Side-chain substitutions in a nanobody against a colicin D immunity protein domain

The site on this target, a bacterial colicin D immunity protein domain-containing protein, mixes acidic side chains with aromatic rings and prolines. A binder has to cover the nonpolar groups while leaving the carboxylates either in water or beside a suitable partner.

Target sequence: MTKREQLYYLLEAFKRGEYDIPTFCEAYQDVFYPDIPYDELTHSELAVFDALGEVVARFSPHEDDFKACPGFYRTAKEIEAAIQKASSDLSKQS

Starting nanobody (VHH): DVQLVESGGGLVQPGGSLRLSCAASESTFRFYLVAWYRQGPGEQRELVAVIAVNGITGYADSVKGRFTISRDNAKNMVYLLMSNLRPEDTAVYYCNRSRDNPWGQGTQVTVSS

Predicted structure:
């Protein structure tokens, strides 16, 4: 599978309930980084996947992280919202 | 897996400065969030500072204004510049991508007169 195909697969698998948030965040980062697939993605697709990567990379399941650095980390609900936004943005790019 | 190695610790007097280094064995490091933690004698490991892939930083209140986290992606390095050090900053300092990842050996910082 290409990286583009893997990224779309992860979004769909998350919708199907095949990933929890921590597992999705790990899998997403492993696919998108370090070799960002510039040659496989349109400019519009790259903008969506890059924005999702920045949110996913800041996910923490640990309450102590949020207490220590308020406003830096992202919650599971914020990750879920970012995934939904990414999927919506990609569907508009027909 | 990316191996992170801490260095730069030492003995300093109160008010002194040190720069800690977090080195990665591979260039993939530049695409990960990296955080510094510390564990003092008899204490739990606590988050000190964090830097995202895009360079946005966060700090624990106890070190804000005294510590600066930075990254040099060309060198695969993350740094912690510690200024105006206090005895309570004495700890083993660790860098890691997440609390859930394996911990390195850390680097000892001792602030004593």
């Amino acid at each position: 599978m290409t990286k583009r195909e893997q990224l779309y697969y992860l979004l769909e698998a998350f919708k199907r309930g095949e990933y929890d948030i921590p597992t999705f965040c790990e899998a997403y980062q492993d696919v998108f980084y370090p070799d960002i697939p510039y040659d496989e993605l349109t400019h519009s697709e790259l903008a969506v996947f890059d924005a999702l990567g920045e949110v996913v990379a800041r996910f923490s399941p640990h309450e102590d992280d949020f207490k220590a650095c308020p406003g830096f980390y992202r919650t599971a609900k914020e990750i879920e919202a970012a995934i939904q936004k990414a999927s919506s943005d990609l569907s508009k790019q027909s | 897996d990316v191996q992170l190695v801490e260095s730069g610790g030492g003995l300093v007097q109160p008010g002194g400065s040190l720069r800690l280094s977090c080195a990665a064995s591979e260039s993939t490091f530049r695409f990960y969030l990296v955080a510094w933690y510390r564990q003092g004698p008899g204490e739990q490991r606590e988050l000190v500072a964090v830097i995202a892939v895009n360079g946005i930083t966060g700090y624990a209140d106890s070190v804000k204004g005294r510590f600066t986290i930075s990254r040099d992606n060309a060198k695969n390095m993350v740094y912690l510049l510690m200024s105006n050090l206090r005895p309570e900053d004495t700890a083993v300092y660790y860098c890691n991508r997440s609390r859930d990842n394996p911990w390195g050996q850390g680097t000892q910082v001792t602030v004593s007169s």

All structures and changes in binding described here are computational predictions, with no laboratory measurement behind them. Residues are numbered sequentially along each chain, not by an antibody scheme, and belong to the binder unless identified as the target's.

Step 1 combines V50→Y in CDR2 with R99→S in CDR3, and predicted binding is greatly reduced. In the starting design, V50 rests against target C69, F72 and Y73, while R99 lies against target H62 and forms a salt bridge with target D65. The variant cannot be placed reliably on the target. Added bulk or lost charge could be responsible, and the starting design is retained.

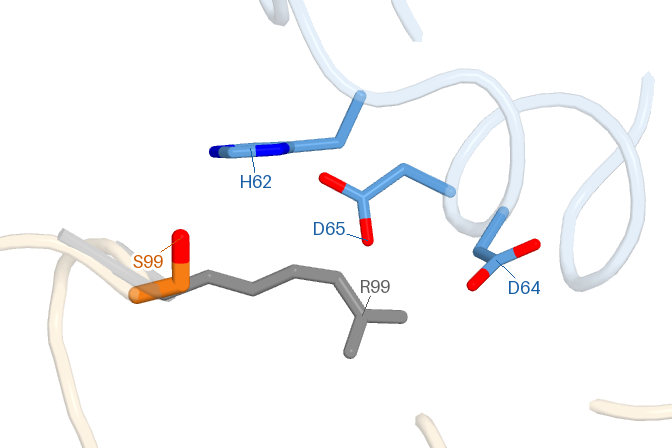
R99→S near target H62, D64 and D65, with the variant overlaid on the earlier pose, the old side chain in gray, the new one in orange and target residues in blue. The close-ups each come from a single predicted structure, whose polar contacts are dashed; the text follows the consensus of the predictions, so the two can differ.

Step 2 makes V50→W alone, which also ranks far lower than the start. Again no dependable binding arrangement emerges. The space that valine occupies among target C69, F72 and Y73 is probably too small for an indole ring.

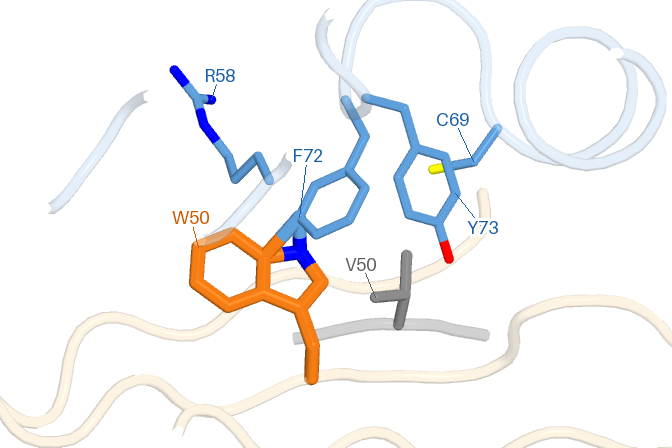
V50→W with target R58, C69, F72 and Y73.

With T57→F in CDR2, step 3 leaves predicted binding essentially unchanged. Threonine and phenylalanine both only graze target F72, so the ring appears to add no useful packing. It is not kept.

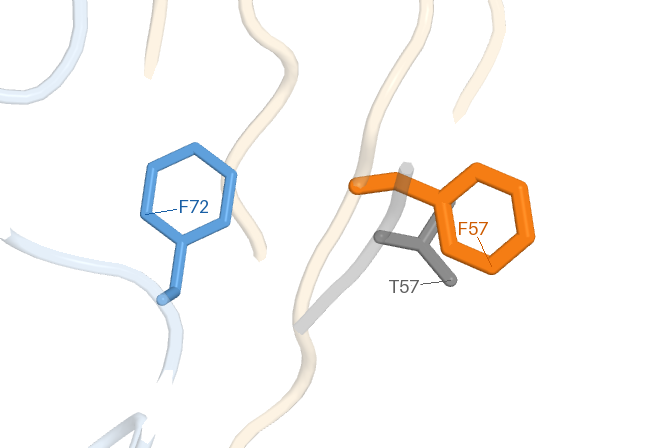
T57→F beside target F72.

Step 4 pairs L33→I in CDR1 with D100→P in CDR3 and comes out behind the start in the prediction. Isoleucine keeps leucine's contact with target F72 and also reaches target A57 and R58. Proline, however, loses the hydrogen bond from D100 to target H62, and R99 no longer lies against that histidine. These losses may outweigh the added packing, though the two substitutions are not separated.

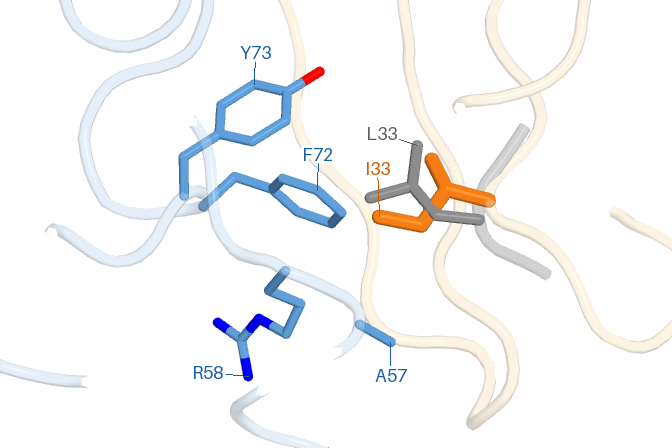
L33→I with target A57, R58, F72 and Y73.

In step 5, Y59→T in CDR2 ranks about level with the start. Either side chain only brushes target A68 and C69, suggesting that the ring contributes little there. Tyrosine stays.

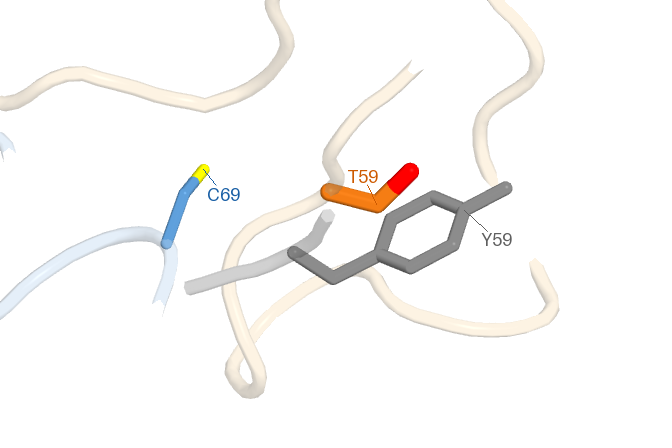
Y59→T near target C69.

Step 6 introduces F31→Y in CDR1 and G58→S in CDR2, and predicted binding is improved. Tyrosine preserves the ring's packing against target Y33 and P34. Serine settles against target C69 and F72, which glycine scarcely reached. Elsewhere, framework L47 gains contact with target D65 and D100 packs against target H62, while L33 draws back from target F72. Serine may fill a small gap, but neither substitution can be credited alone. Both are carried forward in the best design so far.

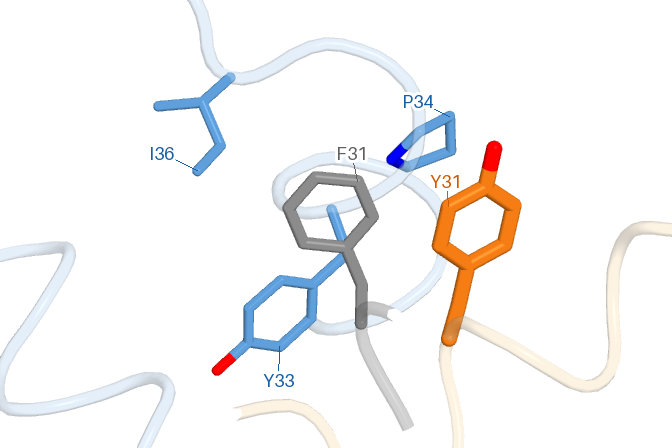
F31→Y with target Y33, P34 and I36.

Step 7, Y31→E with L33→N in CDR1, is computed to be unfavorable. Glutamate still lies against target Y33 and P34 but brings a negative charge close to target D30. Asparagine hydrogen-bonds to the backbone of target A57 and meets target F72, where leucine made only marginal contact. Charge repulsion and the cost of burying polar groups plausibly exceed that gain.

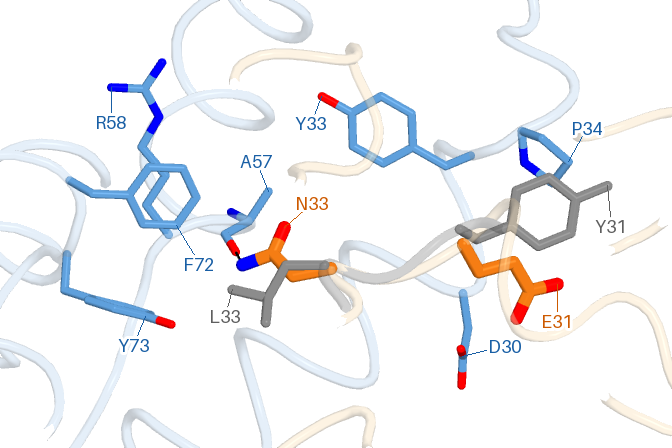
Y31→E and L33→N with target D30, Y33, P34, A57 and F72.

After R99→I in step 8, the design ranks far lower. The salt bridge to target D65 and the packing on target H62 disappear, leaving only a glancing contact with target D64. L47 also loses target D65 and Y73, and V50 loses target C69, although L33 regains target F72. Arginine therefore seems to help seat the wider interface.

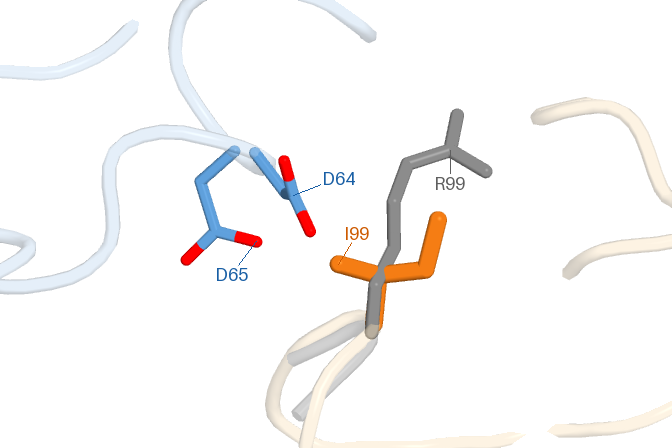
R99→I near target D64 and D65, with the old binder overlaid on the new pose.

Step 9 makes Y59→W, and predicted binding is reduced. Like tyrosine, tryptophan hardly reaches target A68 and C69, so its own contacts do not explain the result. The loss of contact between L47 and target D65 may reflect an indirect effect of the larger ring.

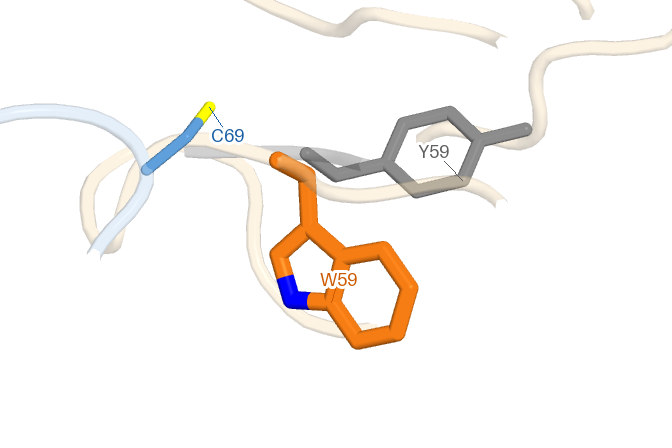
Y59→W near target C69.

Y32→F in CDR1 and D100→A in CDR3, made together in step 10, come out behind in the prediction. Y32 hydrogen-bonds to target D30 and rests on target Q29, whereas phenylalanine lacks the hydroxyl and only skims the glutamine. Alanine gives up both the hydrogen bond and the packing that D100 has with target H62. Each substitution removes a polar interaction, and either could account for the decline.

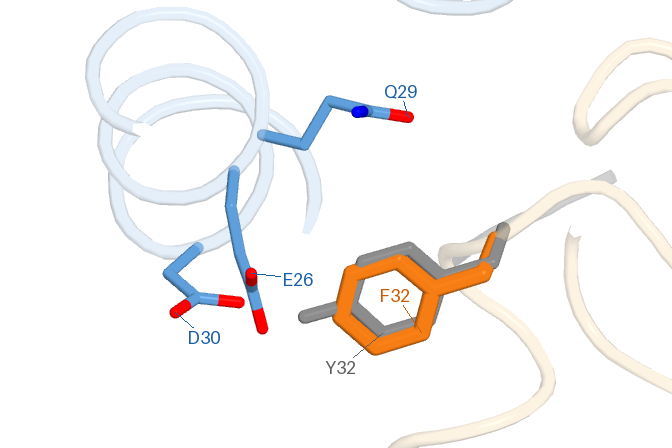
Y32→F with target E26, Q29 and D30.

In step 11, R99→K ranks lower than the best design so far. Lysine stays against target H62, but the salt bridge moves from target D65 to target D64, and N54 in CDR2 loses a hydrogen bond to target E54. Positive charge alone appears insufficient. The longer reach and flat guanidinium group of arginine probably fit this spot better.

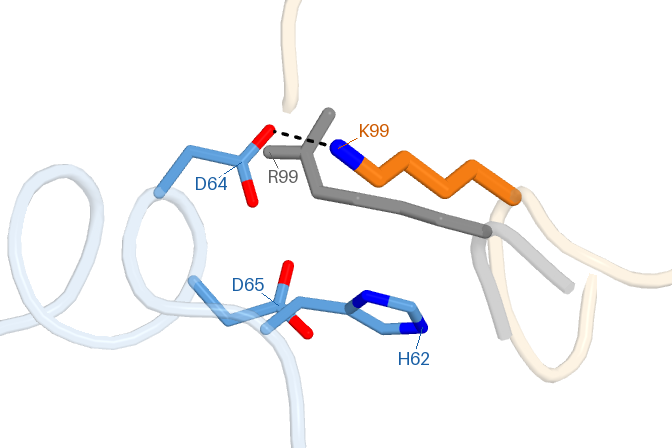
R99→K with target H62, D64 and D65.

Step 12 places S98→W in CDR3 and is computed to be unfavorable. Serine scarcely meets target H62, while tryptophan covers target F59, P61 and H62. CDR1 gains contacts too, including a salt bridge from R30 to target D30. However, L47 leaves target D65 and C69, and N54 loses its bond to target E54. The ring may shift the binder, trading established interactions for less useful ones.

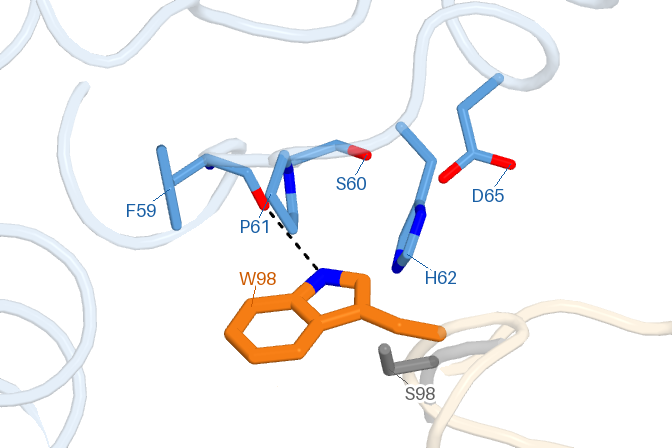
S98→W with target F59, S60, P61, H62 and D65.

With V50→I and Y59→N in step 13, predicted binding is sharply reduced. Isoleucine keeps target F72 and Y73 but loses target C69, and L47 parts from target D65. Position 59 remains peripheral. Since threonine was tolerated there, the extra carbon at position 50 is the likelier cause, although it is not tested alone.

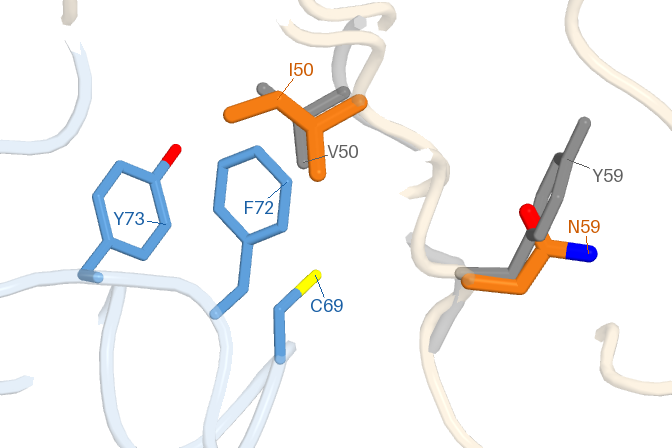
V50→I and Y59→N with target C69, F72 and Y73.

Step 14 combines V50→T with R99→K and falls far behind in the prediction. Threonine retains valine's contacts and adds a hydrogen bond to target Y73. Lysine again pairs with target D64 in place of D65, and Y32 loses its packing on target Q29. The drop exceeds that for lysine alone, suggesting that a hydroxyl is a poor replacement for a methyl group in this nonpolar patch, even when it finds a partner.

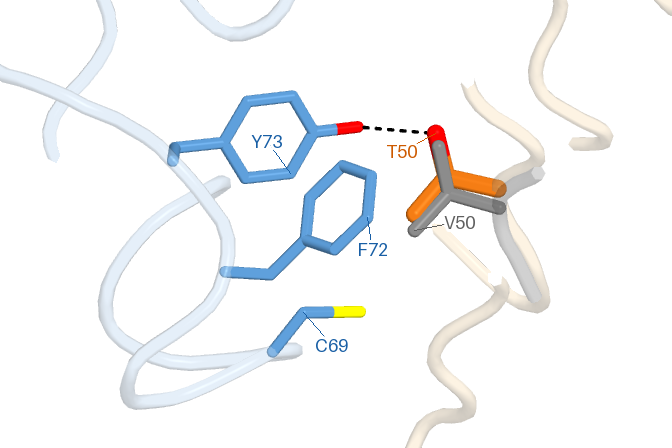
V50→T with target C69, F72 and Y73.

In step 15, A52→F and S58→V in CDR2 rank far lower. A52 and S58 both sit against target F72, with serine also meeting target C69, and the variant has no reliable placement. Larger side chains may crowd the target's ring, though their separate effects are unknown.

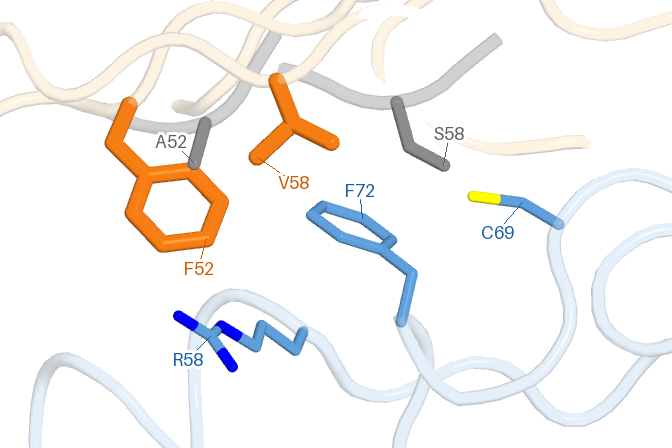
S58→V and A52→F with target R58, C69 and F72.

Step 16 joins I56→L in CDR2 to R99→K, and predicted binding is reduced. Leucine lies more closely against target R58 and F72 than isoleucine does. Lysine once more switches to target D64, while L47 loses target D65 and C69 and N54 loses target E54. The outcome resembles that for lysine alone, so the added packing does not appear to compensate.

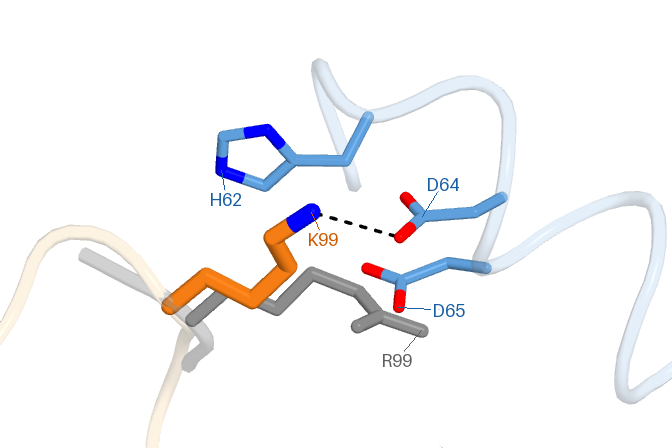
R99→K beside target H62, D64 and D65.

L33→Y, in step 17, is computed to be strongly unfavorable. Tyrosine presses against target A57, F72 and Y73, which leucine only grazes. Meanwhile L47 loses target D65, and the bond from N54 to target E54 breaks. The larger ring may act as a wedge that holds other parts of the interface apart.

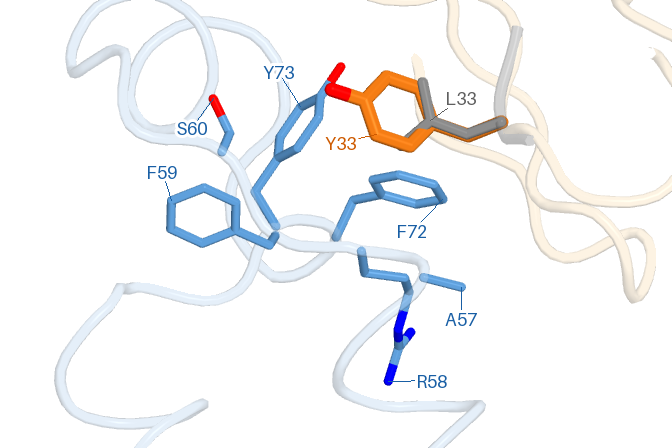
L33→Y with target A57, R58, F59, S60, F72 and Y73.

Step 18 makes Y32→R, which comes out ahead of the step 6 design in the prediction. Arginine keeps the packing on target Q29 and replaces tyrosine's hydrogen bond to target D30 with salt bridges to target E26 and D30. It also hydrogen-bonds to the backbone of target E26. These acids lie about one helical turn apart, a spacing that likely suits a long cation with several hydrogen-bond donors. R32 joins the best design so far.

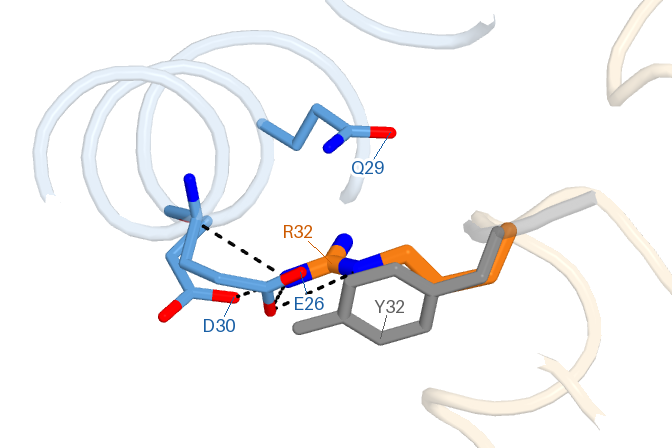
Y32→R with target E26, Q29 and D30.

In step 19, Y59→F leaves predicted binding about the same. Both rings make only faint contact with target A68 and C69, so the hydroxyl seems to matter little. The substitution is not adopted.

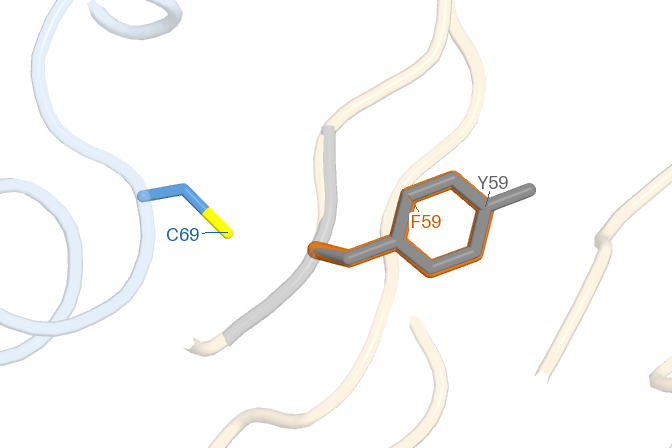
Y59→F near target C69.

The best design overall is that of step 18, which carries F31→Y, Y32→R and G58→S. It ranks far higher than the start, and its interface is predicted with confidence. In this model Y31 also hydrogen-bonds to the backbone of target P34, and V53 rests against target Y33.

Final sequence: DVQLVESGGGLVQPGGSLRLSCAASESTFRYRLVAWYRQGPGEQRELVAVIAVNGITSYADSVKGRFTISRDNAKNMVYLLMSNLRPEDTAVYYCNRSRDNPWGQGTQVTVSS

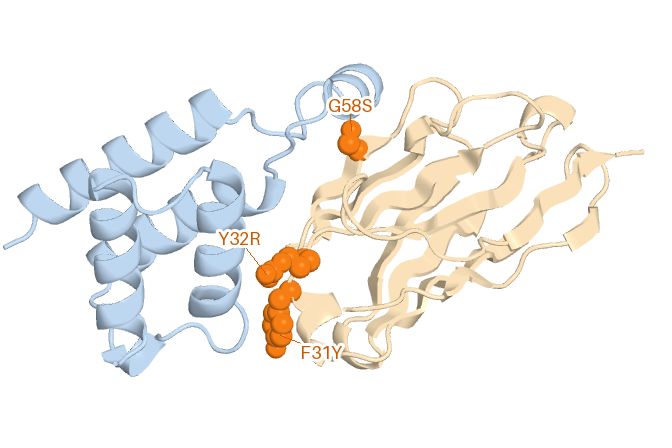
The final complex, with the target in pale blue, the binder in pale orange and the side chains from F31→Y, Y32→R and G58→S as orange spheres.

The predictions favor a binder that meets the target's acidic patches with arginine, at position 32 for target E26 and D30 and at position 99 for target D65 and the nearby H62. Lysine is an incomplete replacement at 99, and isoleucine a much poorer one. Around target C69, F72 and Y73, they favor compact, nonpolar valine at 50, supported by L47. Small residues at 52 and 58, an aromatic ring at 31 against target Y33 and P34, and aspartate at 100 for target H62 also appear preferred, although that evidence comes from paired substitutions.

The predictions disfavor large rings at 33, 50 and 98, and probably also a polar group at 50 or a negative charge near target D30. Positions 57 and 59 offer no gain among the residues tried, and tryptophan at 59 is unfavorable. Extra local packing tends not to improve predicted binding when it comes at the expense of established contacts elsewhere.